Designing a nanobody against a Corynebacterium regulator

We begin with a nanobody of 116 residues that has no well-defined way of sitting on its target, a putative bacterial sensory transduction regulator from Corynebacterium. Every structure here is computed, as is the direction of every change in binding, and no measurement has confirmed them.

Here is the target: MNLERLKKILEAEDTDHVTHGPDTLKLPAETASLFITIDHESKLLRFKSQWTWIGLKPKKKAKLRRRVHTLNYDGWLSGCFTDVTRPDEISVYTTYDWPIDIEFTDEQISDMLLYVFQCCLEIQQTLEKKFPNYIREQS

And here is the starting nanobody: QVQLQESGGGLVQAGGSLRLSCAASGNTRSVLYMGWYRQAPGKEREFVAGIDLGTTTYADSVKGRFTISRDNAKNTVYLQMNSLKPEDTAVYYCAAKKYGSSSPYWGQGTQVTVSS

Folding the sequences together gives this model.
Amino acid sequence: MNLERLKKILEAEDTDHVTHGPDTLKLPAETASLFITIDHESKLLRFKSQWTWIGLKPKKKAKLRRRVHTLNYDGWLSGCFTDVTRPDEISVYTTYDWPIDIEFTDEQISDMLLYVFQCCLEIQQTLEKKFPNYIREQS
Amino acid sequence: QVQLQESGGGLVQAGGSLRLSCAASGNTRSVLYMGWYRQAPGKEREFVAGIDLGTTTYADSVKGRFTISRDNAKNTVYLQMNSLKPEDTAVYYCAAKKYGSSSPYWGQGTQVTVSS
Repeated sequence: MNLERLKKILEAEDTDHVTHGPDTLKLPAETASLFITIDHESKLLRFKSQWTWIGLKPKKKAKLRRRVHTLNYDGWLSGCFTDVTRPDEISVYTTYDWPIDIEFTDEQISDMLLYVFQCCLEIQQTLEKKFPNYIREQS
Repeated sequence: QVQLQESGGGLVQAGGSLRLSCAASGNTRSVLYMGWYRQAPGKEREFVAGIDLGTTTYADSVKGRFTISRDNAKNTVYLQMNSLKPEDTAVYYCAAKKYGSSSPYWGQGTQVTVSS
């Protein structure tokens, strides 16, 4: 697996992407970007999405933390967690690691990508129901 | 790579109902969003309804009157339009988006005319 192969797979599926470092692609989405990193050392395909809110009241922050806890506990394939990097903001991250230490076909990689896309979108829609006003651009 | 075909438009009296259909064909594997937009003469195209992994959204002007649904087995989205008003008169366009794409695919449009 290398970045050029991943780009070709994404292009065959009409999926927009931008290079975001030597082993990382950014897939721009309307609400949150998905980052895909090839970790050659660990032999993993790593997925990360992030949603950030500014100015949530303490009660809403607590509800968000509880909702994220239930997402993790109810057992979908993504890791989901909260982080507070600044006093007035809170972020939700999803992480998903897919082993690539065995050979997969391009079709198998495409099916894996679609599954992750669906999971990320489902998490986003779940969060949007009660927490709609997140920042659209990620870094 | 994705083709969209609308059907079900026509002429209807105010208070009546129509059901629009849009069938998607081609490489539809990652088409997660489908929606309906409309354009009245002299106006800009506006959002009507969308469905994204079963989650539905509606423009305020059509809430309670219009219902969007999708049959994934047929790759077809429907718009049930009830209690039609003359201001609903427009060309209705189907749209589809793949995950991670900035560019929607568009159908050719179907005319809906609501007479008073």

Residues are numbered straight along each chain, without an antibody numbering scheme. Each design is made from the best one so far, which we call the template, and substitutions are always in the binder.

The first design combines D52N and T55V in CDR2 with G100Y and S102K in CDR3, and it is a better predicted binder. A definite pose emerges. Binder Tyr100 lies against the target's hydrophobic Leu27, Ala29, Leu34, Phe117 and Leu121, while its backbone and that of Lys102 hydrogen-bond to target Asp16. In CDR2, Val55 and the backbone of Asn52 meet target Gln125. We cannot divide the credit among the substitutions, and all four enter the template.

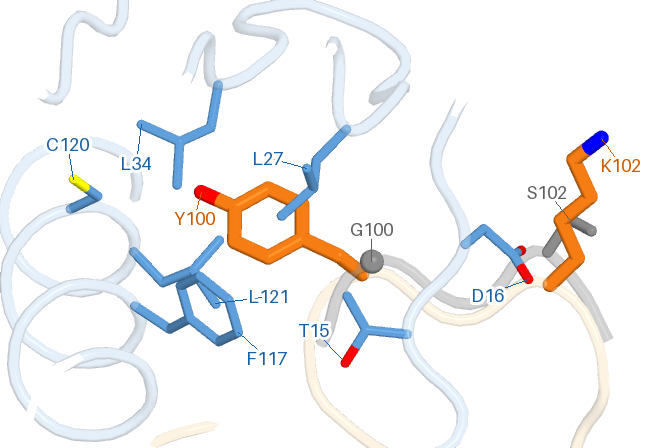
G100Y and S102K near target Asp16, Leu27, Leu34, Phe117 and Leu121, with old side chains gray, new ones orange and target residues blue. Here and below, any dashes link polar atoms that lie close in one sampled model; only those that persist from model to model count as bonds in the text.

Next come R29L, S30Y, S101R and Y105D together, for a large predicted loss. In the template, Arg29 forms salt bridges with target Glu13 and Asp111, Ser30 touches target Leu114, and Ser101 and Tyr105 hydrogen-bond to target Asp14. The variant cannot be placed reliably. Removing one positive charge and adding a negative one beside acidic residues may be responsible, though no substitution is isolated. We keep the template.

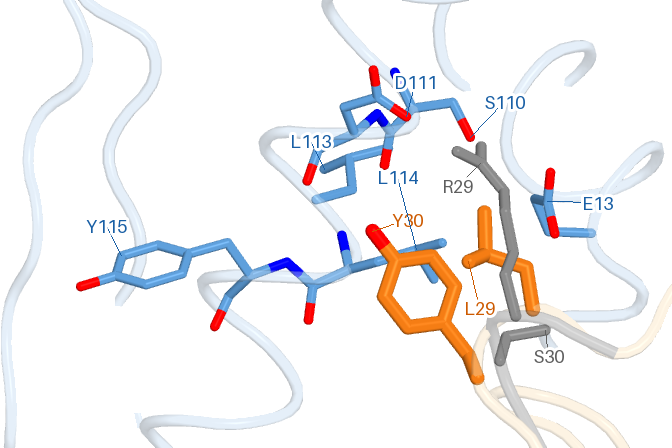
S30Y and R29L, laid onto the earlier pose beside target Glu13, Asp111 and Leu114.

Y100M, on its own, scores far below the template. Tyrosine covered the hydrophobic patch around target Leu27, Leu34 and Phe117, and with methionine the pose becomes uncertain. Methionine is hydrophobic too and offers the same backbone, so the patch probably needs the broad, rigid ring.

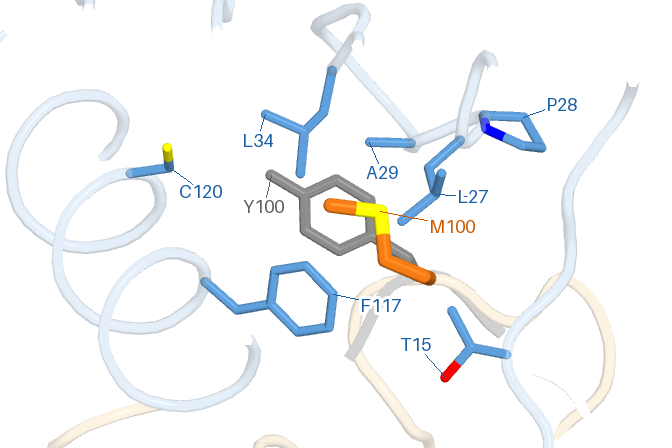
Y100M among target Leu27, Ala29, Leu34 and Phe117.

One position earlier, Y99W is predicted to weaken binding. Binder Tyr99 lies along a target helix, against Leu114, Phe117, Gln118 and Leu121. Tryptophan keeps only Phe117 and Leu121, which suggests that the larger ring fits this surface less well.

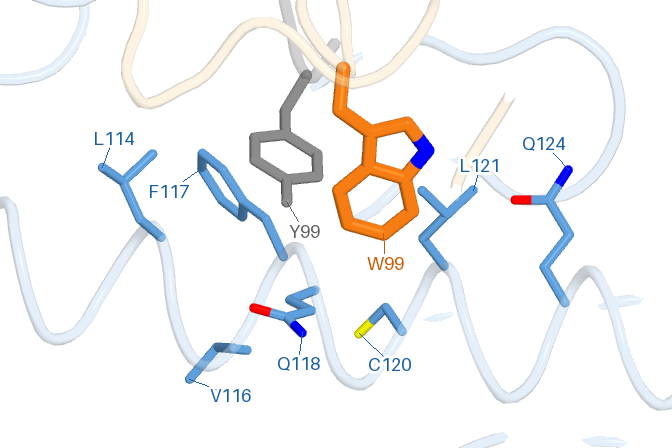
Y99W against target Leu114, Phe117, Gln118 and Leu121.

In CDR2, L53I gives a poorer predicted binder. Leucine rests on target Leu121 and Glu122, whereas isoleucine reaches only Glu122. Branching nearer the backbone may draw it away from Leu121, and a new hydrogen bond from binder Lys98 to the backbone of target Glu13 does not compensate.

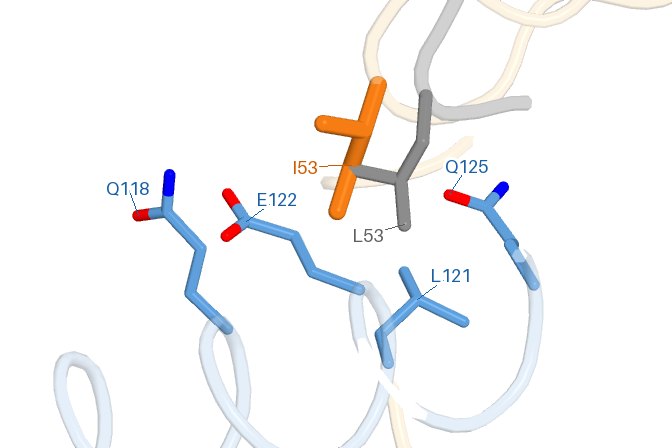
L53I beside target Leu121 and Glu122.

At the same position, L53F scores about level with the template. The ring keeps leucine's partners and adds target Gln118 and Gln125. Touching more of the target, then, need not bring a predicted gain, and Leu53 stays.

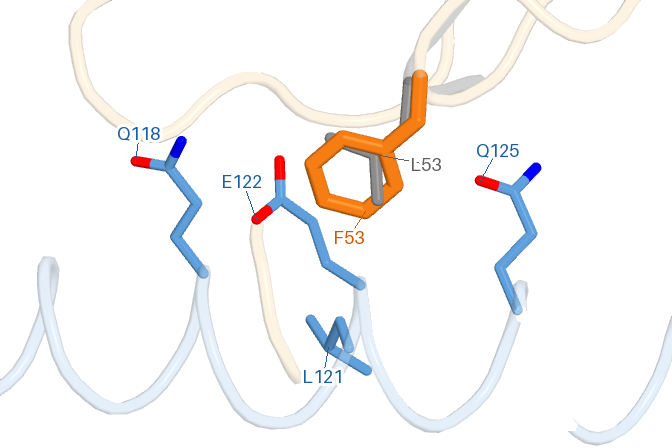
L53F beside target Gln118, Leu121, Glu122 and Gln125.

Back in CDR3, Y105N is expected to hurt. Tyrosine hydrogen-bonds to target Asp14, and with asparagine the nanobody has no dependable placement. Asparagine can also donate a hydrogen bond, but it may be too short to make this one.

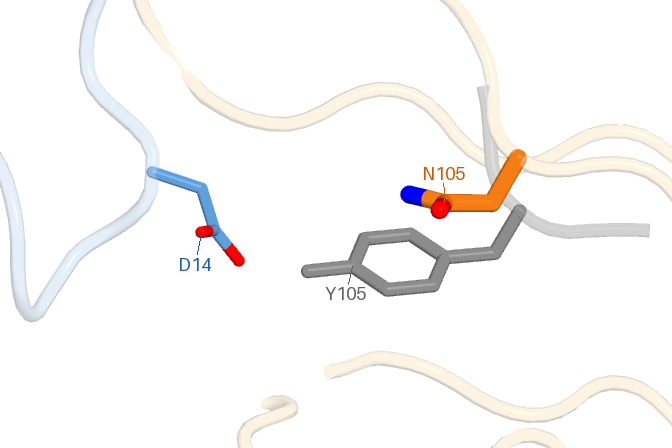
Y105N near target Asp14.

Now take S30F, in CDR1, which is predicted to strengthen binding. Serine touched only target Leu114, while phenylalanine spreads across Glu13, Ser110, Leu113, Leu114 and Phe117. The ring probably buries hydrophobic helix surface that serine left open. Binder Lys98 also gains a salt bridge to target Glu13, while binder Arg29 comes away from target Leu114. Phe30 joins the template.

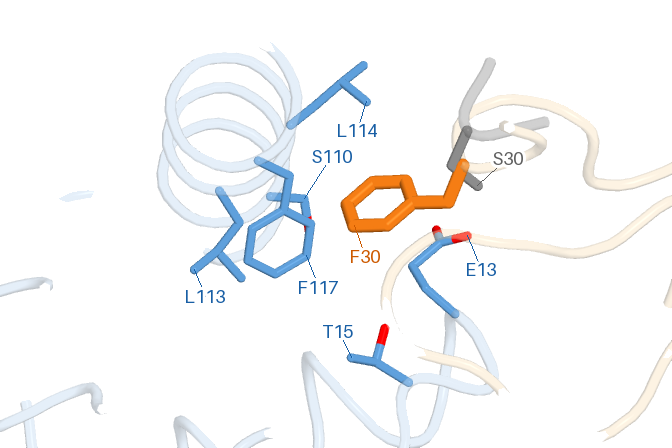
S30F among target Glu13, Ser110, Leu113, Leu114 and Phe117.

Next door, R29E makes a far poorer predicted binder. Arginine paired with target Glu13 and Asp111, and glutamate puts a negative charge near both. Repulsion in place of attraction is the likely cause. Other contacts shift as well, and binder Asn27 loses its hydrogen bond to target Glu13.

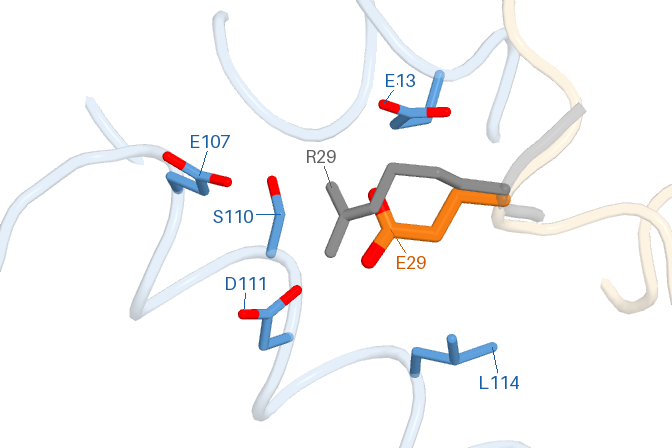
R29E near target Glu13, Asp111 and Leu114.

Y99L brings a predicted loss. Like tryptophan, leucine holds on to target Phe117 and Leu121 but gives up Leu114 and Gln118, and here the salt bridge of binder Lys98 goes too. Since a smaller and a larger side chain both fall short, tyrosine's particular shape seems to matter.

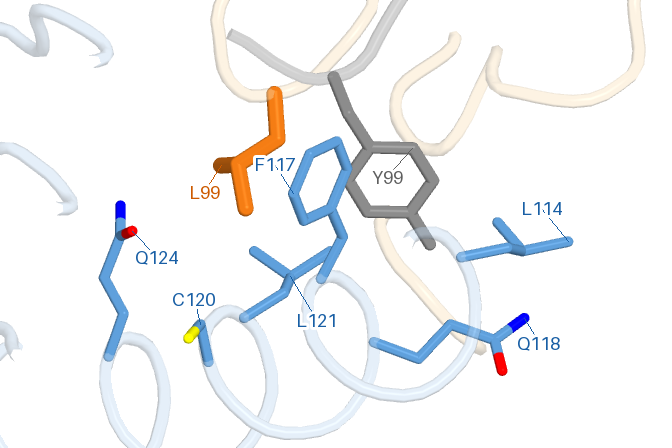
Y99L against target Leu114, Phe117, Gln118 and Leu121.

With N52K, the design scores above the template. Asparagine made a backbone hydrogen bond to target Gln125, which lysine only grazes, and binder Tyr100 picks up a contact with target Leu121. These contacts do not really explain the result, although a positive charge may suit such an acidic target. Lys52 is carried forward.

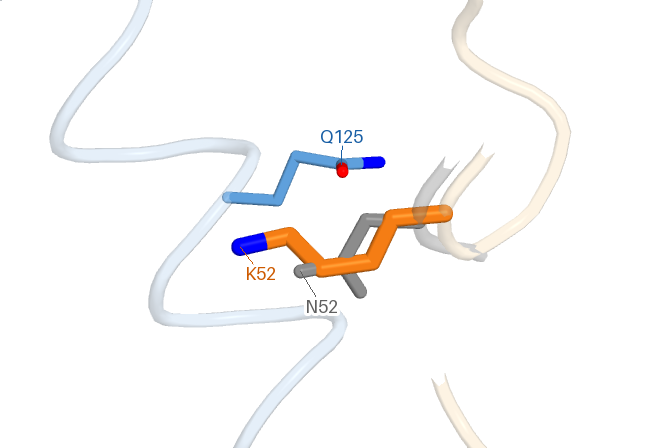
N52K beside target Gln125.

On this new template we see Y99W again, and the predicted loss is large. Once more tryptophan gives up target Leu114 and Gln118. The disturbance also spreads: binder Leu53 leaves target Glu122, binder Tyr100 leaves target Leu121, and binder Lys98 trades its salt bridge for a backbone hydrogen bond. That may be why the cost is greater this time.

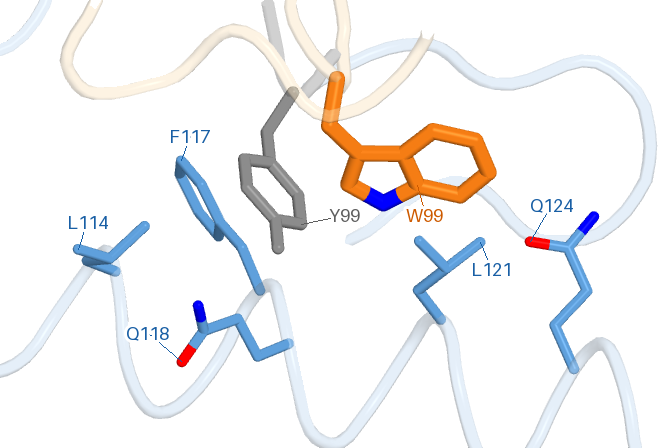
Y99W near target Leu114, Phe117, Gln118, Leu121 and Gln124.

Combining F30L, Y99N, Y100S and Y105H is expected to hurt badly. The template's rings at 30, 99 and 100 all gather around target Phe117, and Tyr105 bonds to target Asp14. With smaller side chains at these positions, no convincing pose remains. Lost hydrophobic packing is a reasonable inference, but we cannot assign each substitution its share.

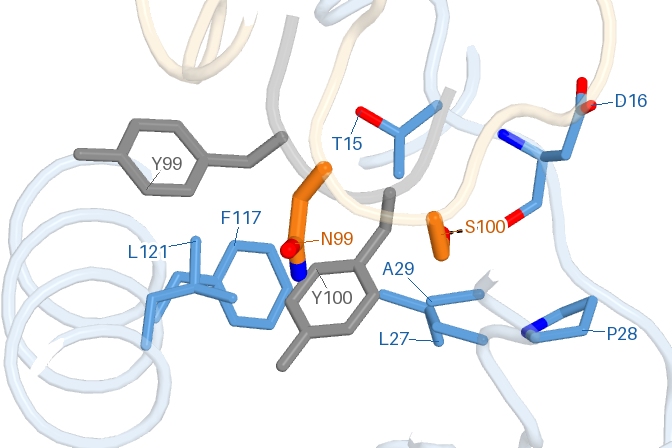
Y100S and Y99N near target Asp16, Leu27, Phe117 and Leu121.

S101A leaves predicted binding essentially unchanged. Serine hydrogen-bonds to the backbone of target Asp14, whereas alanine merely brushes Asp14 and Asp16. Binder Lys102 also exchanges its hydrogen bond to target Asp16 for simple packing. The hydroxyl appears dispensable, though the template keeps Ser101.

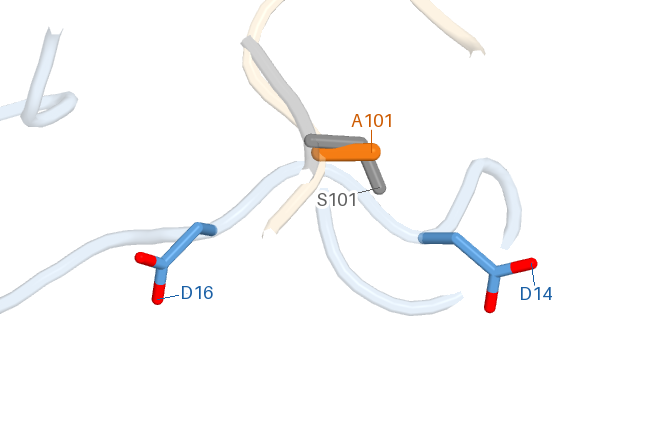
S101A beside target Asp14 and Asp16.

Y105K scores below the template. You might expect lysine to pair with target Asp14, but it finds no lasting partner, and tyrosine's hydrogen bond is gone. Taken with the asparagine result, this suggests that the position needs a donor held rigidly at the proper distance.

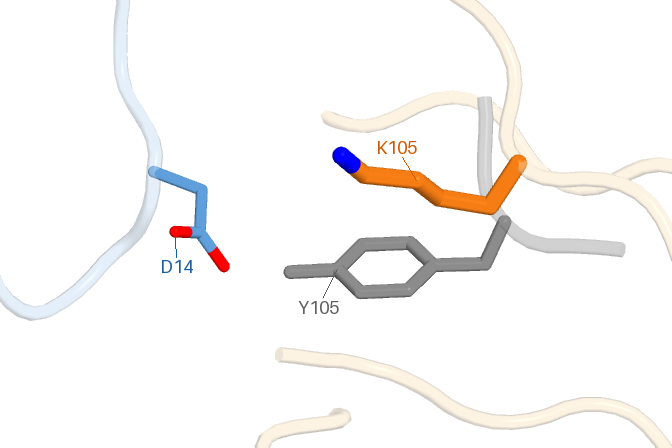
Y105K near target Asp14.

The best design overall is therefore the one that introduced Lys52. It differs from the start by S30F, D52K, T55V, G100Y and S102K, and it is a far better predicted binder, with a confidently modelled interface.

Here is its sequence: QVQLQESGGGLVQAGGSLRLSCAASGNTRFVLYMGWYRQAPGKEREFVAGIKLGVTTYADSVKGRFTISRDNAKNTVYLQMNSLKPEDTAVYYCAAKKYYSKSPYWGQGTQVTVSS

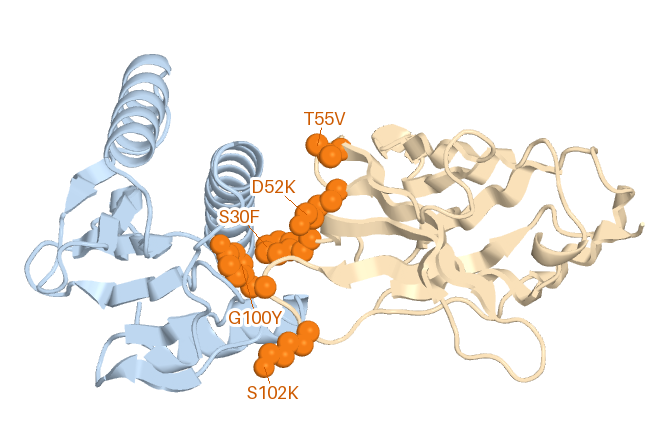
The whole final complex, with the target pale blue, the binder pale orange and the side chains that differ from the start as orange spheres.

So what does this target want? The predictions favor aromatic rings over the hydrophobic surface around target Phe117: binder Phe30 and Tyr99 along the helix, and Tyr100 reaching toward target Leu27 and Leu34 while its backbone pairs with target Asp16. At the acidic rim they favor positive charges and well-placed donors, with binder Arg29 at target Asp111, binder Tyr105 at target Asp14 and, judging from contacts alone, binder Lys98 at target Glu13.

Elsewhere in the binder, lysine is preferred to asparagine at 52, leucine or phenylalanine serves at 53, and serine or alanine at 101. Val55 and Lys102 touch the target but were never tested alone. The predictions argue against an acid at 29, isoleucine at 53, tryptophan or leucine at 99, methionine at 100, and asparagine or lysine at 105.